Scientist: A leucine on a helix of our target, bacterial arylmalonate decarboxylase, has several nanobody side chains gathered around it.

The target sequence is: MTEIQREYVVGWISPTNRSGGRERQLDDKLPPAIRHISLSLNFTHGTEEEFGAAMPAYESKAAELAAMNADLIIPGGAPPFMLLGFEGERQIIRGWEKKYGVPMFTSGQNHVRALRTLGVSQFVGVSYFPEKLNAVFKRYFMEAGFRVLAMEGVPVPFADVPKLPPAEIFDYIKKMFEKHRETEGVYMLGSAWKTLDIIEGLEQALNVPVVHPGPARCWETQLRLGFRQPVFGYGRLLAQMPEAAPLEA

The starting nanobody is: DVQLVESGGGSVQAGGSLRLSCAASGRTSGILIMAWFRQAPGKEREFVVAIFLSTGFTSYADSVKGRFTISVDNAKDTVYLQMNSLKPEDTAVYYCAAFAITPRDGYSELYWGLGTQVTVSS

Co-folded model of the target and the binder:
């Protein structure tokens, strides 16, 4: 008699539209017992306006994924939840988990857990968002207990972010690191830029962990569903698959 | 168990100003976001502005940026909408909304006020 492996359903709530898929590029590297479904918000540009109106739409999609029997729900897109602050985000997610009966984690909670697990307590962060938003992201991580040495956006218009050569992003991060040599890690925020292939090179060149949204999500997804399949080429988090630090101390 | 009461609506000529208020009462400690929406006759309700109370972050619809300003009082239970350089296209019923966590069960709820009329004549 052949043993049947349990299948798991992970529900992703994507803020992006039809040009997306970058945020899920690593899904094919996860254990085949993990099946993915995605619902999209009708956001088109990732603007401050769309973030301001986002929470009812996120909850509606979470309810829909729960009705589809998801085993895990991941509200994608860090900025709308980080605008609530670390505690506000926690309260919302706890409430949704209780209301819909499905475990959940946001990108922000995931990134906090990844940084802690890798032993990082102070870091430099890079995004492609304006200074106004980076200030909120810095405060979010400070509330979560980190010393944020810098949180900066690359100096290009948002429309040009997908075209930014990976080597330029690499060089920008290297310059930030050189200004903050006490850093214990590098944090990257955002999935609109071509950064998966530079993670390993950054870790080798800088000799600190790099937390990136793609590997971090895949790492936590596996652990929450009882898997620990290493994935190489995307930095030490996925290569080592360490056990998670608690989100709360 | 949050109640929202709007005030400050009225009629004004194009180019004029109005200031709306929204007073929140009841279990207000769980409010995370205060917002304004508007609905013109025959149109769907649309987002105008939000303020995230814990971070102070403000988010404006493109159609009102530079003309409208949201603010809160020190107790964070009244929000204001300063509307300058008003246009006939701003004519609508303006609704206050609050996104809040209820203390009893920890669930999120979206609360609405009854609305206040703003009329901008050309």
């Amino acid at each position: 008699m052949t043993e049947i492996q349990r299948e798991y359903v992970v529900g992703w709530i994507s803020p992006t539209n039809r040009s997306g898929g970058r945020e899920r590029q690593l899904d094919d590297k996860l254990p085949p017992a993990i099946r993915h479904i995605s619902l999209s918000l009708n956001f088109t540009h990732g603007t401050e306006e769309e973030f301001g109106a986002a929470m009812p739409a996120y909850e509606s999609k979470a309810a829909e994924l729960a009705a589809m029997n998801a085993d895990l729900i991941i509200p994608g897109g860090a900025p709308p939840f980080m605008l609530l602050g670390f505690e506000g985000e926690r309260q919302i997610i706890r409430g949704w988990e209780k209301k819909y009966g499905v475990p959940m984690f946001t990108s922000g909670q995931n990134h906090v857990r990844a940084l802690r697990t890798l032993g990082v307590s102070q870091f430099v962060g890079v995004s492609y968002f304006p200074e106004k938003l980076n200030a909120v992201f810095k405060r979010y991580f400070m509330e979560a207990g980190f010393r944020v040495l810098a949180m900066e956006g690359v100096p290009v218009p948002f429309a040009d972010v997908p075209k930014l050569p990976p080597a330029e992003i690499f060089d920008y991060i290297k310059k930030m690191f050189e200004k903050h040599r006490e850093t214990e890690g590098v944090y990257m925020l955002g999935s609109a830029w071509k950064t998966l292939d530079i993670i390993e090179g950054l870790e080798q060149a800088l000799n600190v962990p790099v937390v990136h949204p793609g590997p971090a999500r895949c790492w936590e997804t596996q652990l929450r569903l009882g898997f620990r399949q290493p994935v190489f080429g995307y930095g030490r988090l996925l290569a080592q698959m360490p056990e998670a630090a608690p989100l709360e101390a | 168990d949050v109640q929202l009461v709007e005030s400050g609506g009225g009629s004004v000529q194009a180019g004029g100003s109005l200031r709306l208020s929204c007073a929140a009462s009841g279990r207000t400690s769980g409010i995370l976001i205060m917002a304004w929406f508007r609905q013109a006759p025959g149109k769907e309700r649309e987002f105008v502005v939000a303020i995230f109370l814990s971070t102070g972050f403000t988010s404006y619809a493109d159609s009102v940026k530079g003309r409208f300003t949201i603010s809160v009082d020190n107790a964070k239970d009244t929000v204001y909408l300063q509307m300058n350089s008003l246009k006939p296209e701003d004519t609508a019923v303006y609704y206050c909304a609050a996104f809040a966590i209820t203390p009893r069960d920890g669930y999120s709820e979206l609360y609405w006020g009854l609305g206040t009329q703003v009329t901008v004549s050309s």

Colleague: That is target Leu84, numbering each chain sequentially rather than by an antibody scheme. Every structure and outcome here is a computer prediction, not a measurement.

Scientist: Each step modifies the baseline, the best design so far. What about L32T+A50M+S108I?

Colleague: Leu32 in CDR1 touches target Leu84 and Ile92, Ala50 in CDR2 meets target Gly52, and Ser108 in CDR3 hydrogen-bonds to target Glu59 and Trp96. The calculation strongly disfavors this step and finds no reliable pose. Isoleucine cannot make those bonds, though any replacement could be responsible.

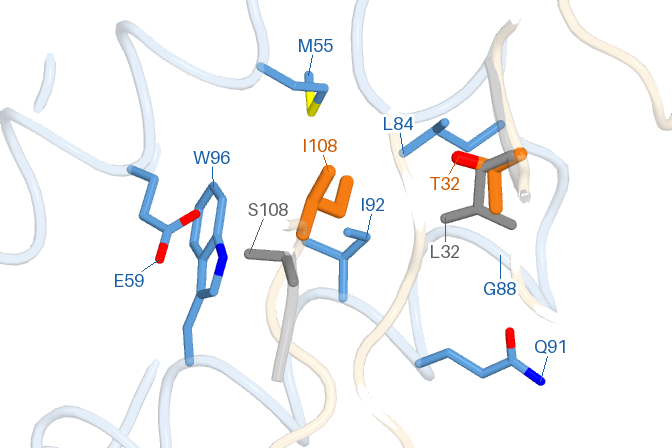
S108I and L32T overlaid on the baseline pose near target Glu59, Leu84 and Trp96, with old side chains gray, new ones orange and target residues blue. Each close-up shows one of several predicted models, with close polar atoms joined by dashes; the description keeps to bonds found in a majority of the models.

Scientist: And S59N+Y107P+S108Y?

Colleague: Besides Ser108, this changes Ser59, bonded to the target backbone at Glu48 and Glu49, and Tyr107, lying against target Lys98 and Lys99. It is heavily disfavored, with no credible placement. Proline may distort CDR3, or tyrosine may crowd the serine's niche.

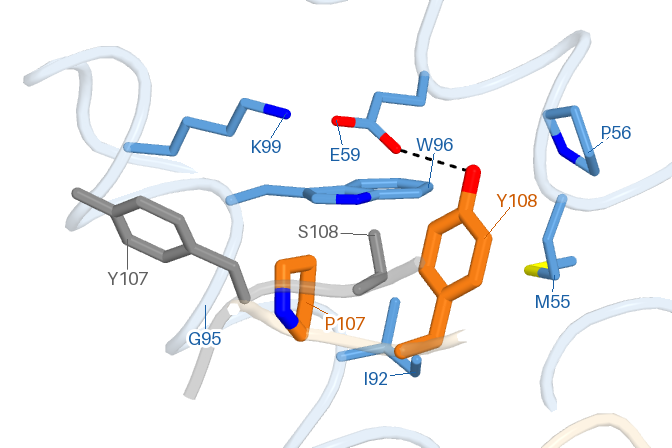
S108Y and Y107P near target Glu59, Trp96 and Lys99.

Scientist: What does I101K+G106Q do?

Colleague: In CDR3, Ile101 rests on target Gln91 and Ile92, while Gly106 grazes target Gln91 and Gly95. The pair is sharply disfavored, and docking becomes uncertain. Charge at a nonpolar contact or the loss of a flexible glycine could explain it.

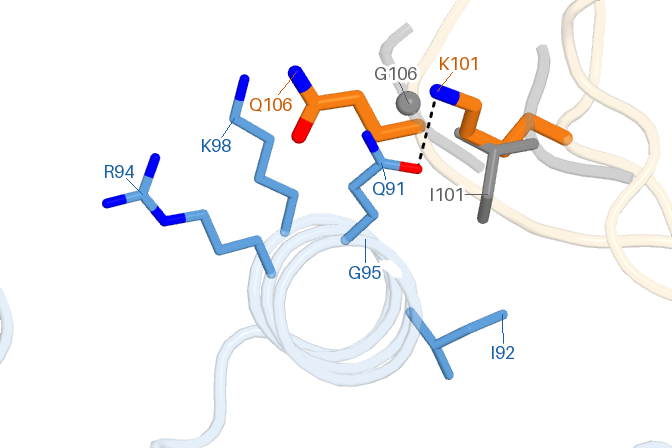
G106Q and I101K near target Gln91, Ile92 and Gly95.

Scientist: How about D105N+E109Y?

Colleague: Asp105 makes a backbone hydrogen bond with target Lys98, and Glu109 has no lasting contact. The calculation favors this, making it the baseline. Asn105 only brushes Lys98 and Tyr109 stays clear, so contacts don't explain the gain. Shedding two negative charges may help against a face rich in glutamates.

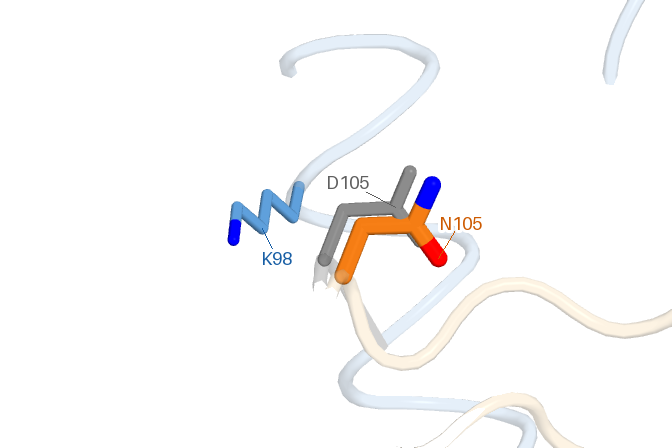
D105N beside target Lys98.

Scientist: What happens with L110I?

Colleague: Leu110 in CDR3 just reaches target Pro56. The replacement is strongly disfavored, although Ile110 sits more fully on that proline. Perhaps branching nearer the backbone strains the loop.

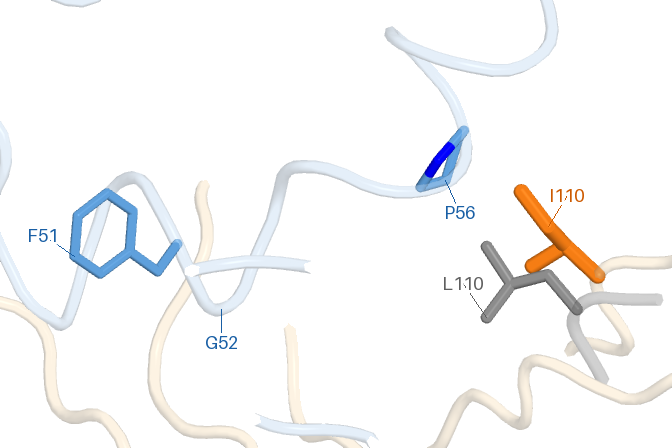
L110I near target Phe51, Gly52 and Pro56.

Scientist: And S54T+F57Y+S59F in CDR2?

Colleague: Ser54 bonds to the target's Leu84 backbone, Phe57 nestles among target Leu83, Lys132, Leu133 and Val136, and Ser59 now skims target Glu49. The combination is disfavored. Thr54 keeps the bond and Phe59 reaches target Phe51 and Leu83, but Tyr57 loses Lys132 and Val136, and binder Thr55 loses its backbone bond with target Arg139. Added bulk probably shifts the loop.

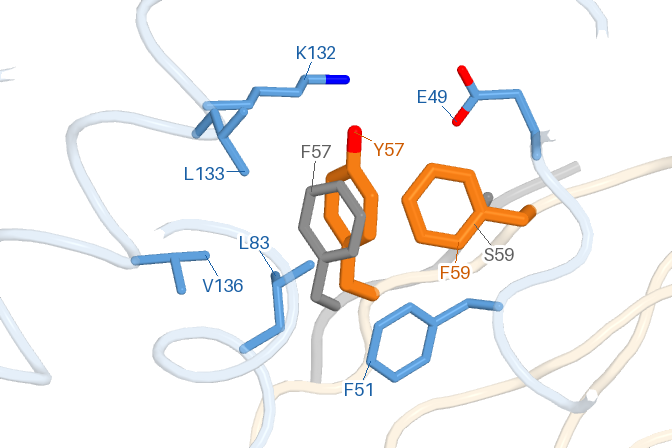
F57Y and S59F near target Phe51, Leu83, Lys132 and Val136.

Scientist: What of T55S+Y107R+L110Q?

Colleague: Thr55 bonds to the target's Leu83 backbone and to Arg139, Tyr107 covers the two target lysines, and Leu110 grazes target Pro56. The calculation strongly disfavors the trio and settles on no pose. Arginine beside lysines is one suspect.

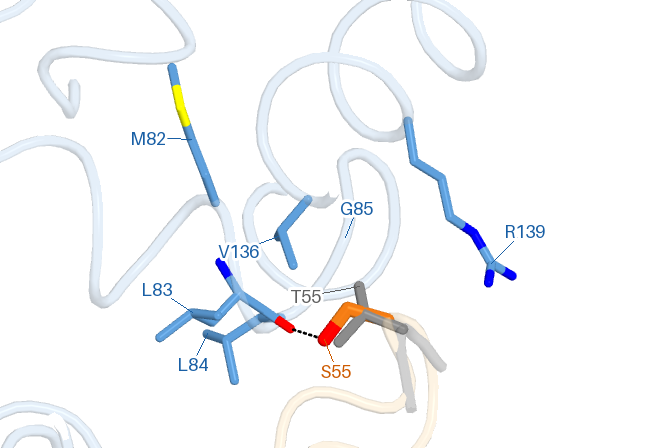
T55S near target Leu83, Val136 and Arg139.

Scientist: How does S54N fare?

Colleague: Ser54 holds that hydrogen bond to the target's Leu84 backbone. This step is favored and carried forward. Asn54 keeps the bond, and its longer amide may reach with better geometry.

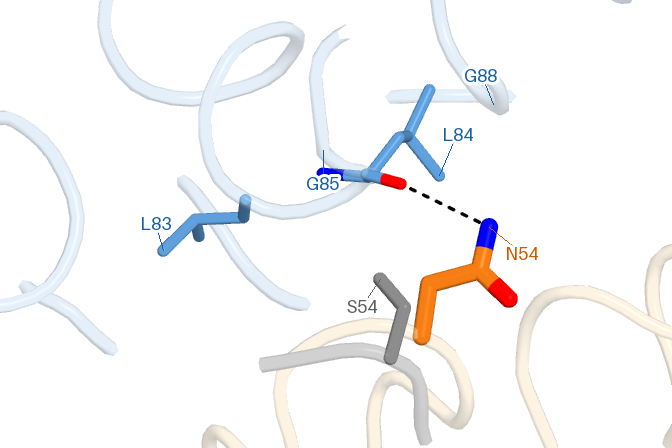
S54N near target Leu83, Leu84 and Gly85.

Scientist: And N54R+L110I?

Colleague: Asn54 bonds to target Leu84, and Leu110 now rests on target Pro56. The pair is disfavored. Arg54 trades its bond for contact with target Glu87 and a salt bridge to Glu143, while Ile110 stays on Pro56. Binder Ser108 gains a backbone bond with target Lys99, but binder Leu32 and Ile101 lose target Leu84 and Gln91 respectively, which may offset the gains.

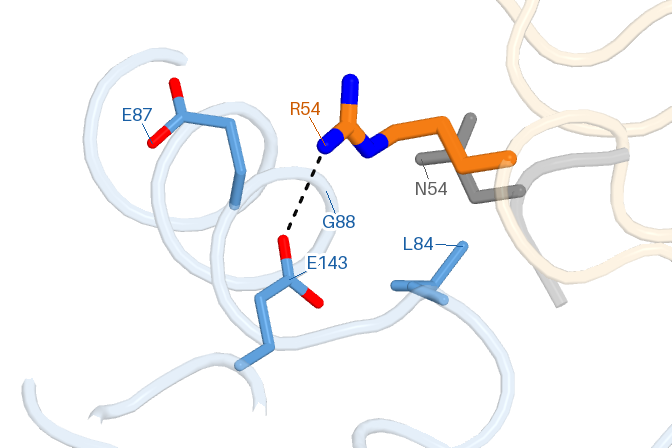
N54R near target Leu84, Glu87 and Glu143.

Scientist: What about L110I alone on this baseline?

Colleague: Leu110 again starts against target Pro56, and the calculation disfavors replacing it. The contact survives, so it offers no explanation. Isoleucine could account for the previous setback without arginine being at fault.

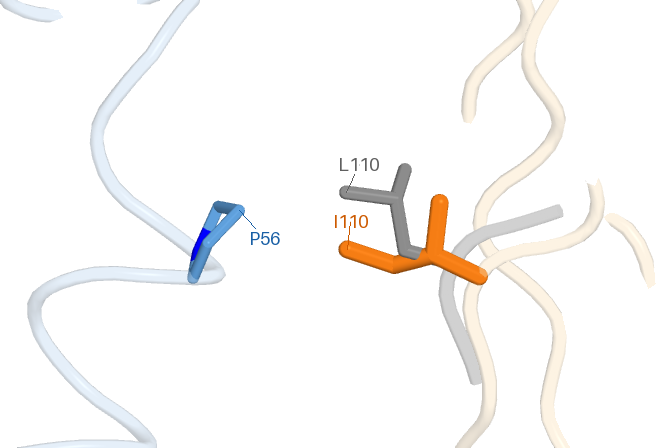
L110I beside target Pro56.

Scientist: And L32N+I101N+S108N?

Colleague: Leu32 and Ile101 flank target Ile92, and Ser108 bonds to target Glu59 and Trp96. This is heavily disfavored, leaving no dependable pose. Polar amides probably cover the nonpolar patch poorly, though the effects can't be separated.

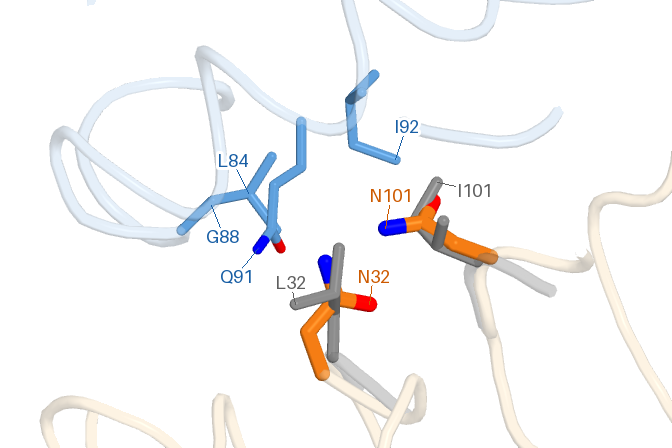
L32N and I101N overlaid on the baseline pose near target Leu84 and Ile92.

Scientist: What comes of T58I+S59T+Y107F?

Colleague: Thr58 has a backbone bond with target Lys132, Ser59 bonds to the target's Glu48 and Glu49 backbone, and Tyr107 lies on the target lysines. The calculation is essentially indifferent, so the baseline stays. Ile58 and Thr59 lose those bonds, though Thr59 still touches Glu48. Phe107 keeps both lysines, suggesting the hydroxyl is dispensable.

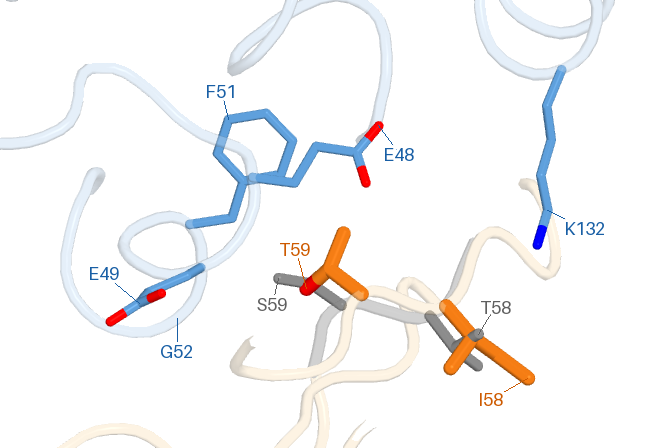
S59T and T58I near target Glu48, Glu49 and Lys132.

Scientist: How about N54R+F99L+T102S?

Colleague: Asn54 bonds to target Leu84, Phe99 in CDR3 touches target Met55 and Ile92, and Thr102 has no persistent partner. The calculation favors this, and it becomes the baseline. Arg54 again reaches target Glu87 and Glu143, Leu99 keeps only Met55, and Ser102 remains free. The salt bridge plausibly helps, but no replacement is isolated.

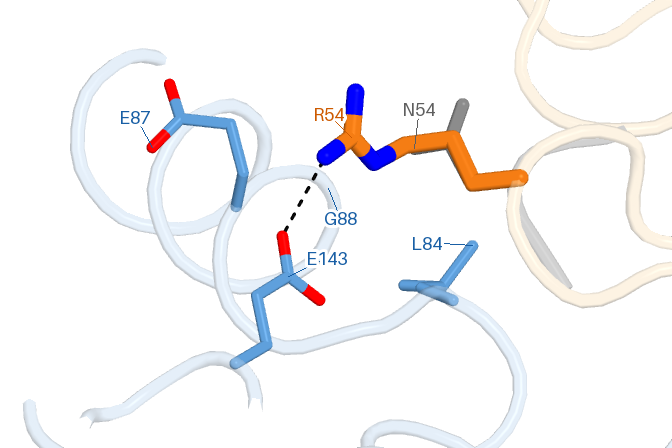
N54R near target Leu84, Glu87 and Glu143.

Scientist: And T55D?

Colleague: Thr55 bonds to the target's Leu83 backbone and to Arg139. Aspartate is strongly disfavored, with no convincing pose. Despite the nearby arginine, a carboxylate cannot donate a hydrogen bond to a backbone carbonyl, which may be why.

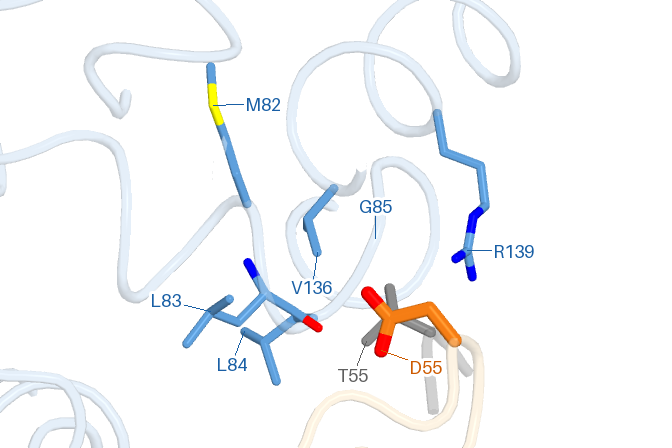
T55D overlaid on the baseline pose near target Leu83 and Arg139.

Scientist: What does Y107Q do?

Colleague: Tyr107 spans target Lys98 and Lys99. This replacement is sharply disfavored. Gln107 keeps only Lys99, and binder Ser108 loses its bond to target Glu59, although binder Thr55 gains contact with target Leu83 and Val136. A ring probably covers the lysine chains better and steadies CDR3.

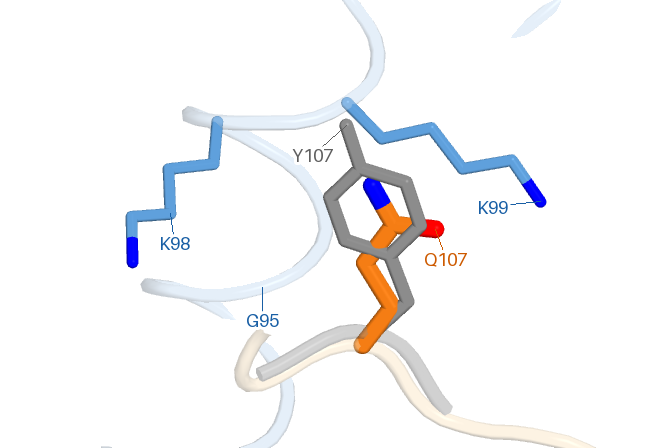
Y107Q near target Gly95, Lys98 and Lys99.

Scientist: And L32Y+S59D+L99G?

Colleague: Leu32 touches target Leu84, Gly88 and Ile92, Ser59 bonds to the target's Glu48 backbone, and Leu99 meets target Met55. The calculation strongly disfavors this and cannot place the binder reliably. Crowding at 32, repulsion at 59 and a cavity at 99 are all possible.

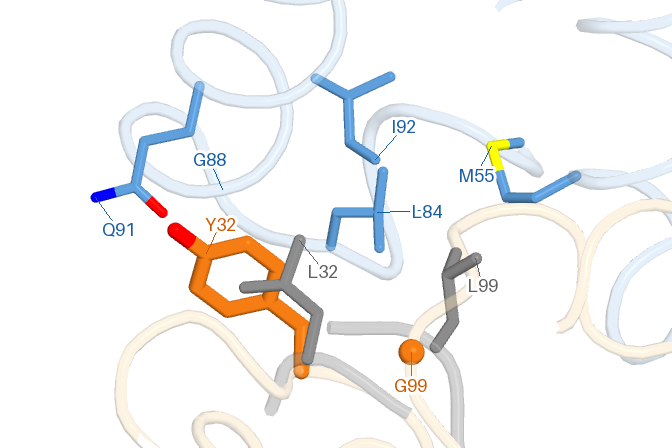
L32Y and L99G overlaid on the baseline pose near target Met55, Leu84 and Ile92.

Scientist: Which design comes out best?

Colleague: The one with S54R+F99L+T102S+D105N+E109Y relative to the start. Its predicted binding is far better, and its modelled interface is confident.

Its sequence is: DVQLVESGGGSVQAGGSLRLSCAASGRTSGILIMAWFRQAPGKEREFVVAIFLRTGFTSYADSVKGRFTISVDNAKDTVYLQMNSLKPEDTAVYYCAALAISPRNGYSYLYWGLGTQVTVSS

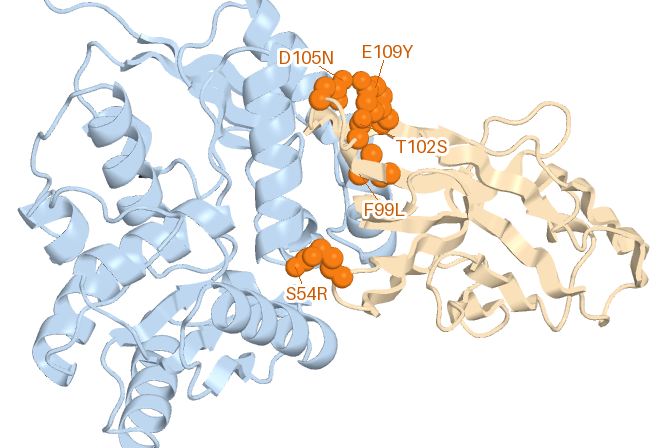
The final complex, with the target pale blue, the binder pale orange and side chains differing from the start as orange spheres.

Scientist: So what does this target want from a binder?

Colleague: The predictions favor nonpolar cover for target Leu83, Leu84 and Ile92, supplied by binder Leu32, Ile33, Phe52, Phe57 and Ile101, with Leu99 on target Met55. They favor small hydroxyl side chains as hydrogen-bond partners: Thr55 for the target's Leu83 backbone and Ser108 for its Glu59 and Trp96. Binder position 107 suits an aromatic ring against the target lysines, and 54 suits asparagine or, with its accompanying replacements, arginine facing target Glu143.

The clearest things to avoid are aspartate at 55, glutamine at 107 and isoleucine at 110, each disfavored alone. Polar residues at 32 and 101 and larger ones at 108 also look risky, though that evidence comes only from combined replacements.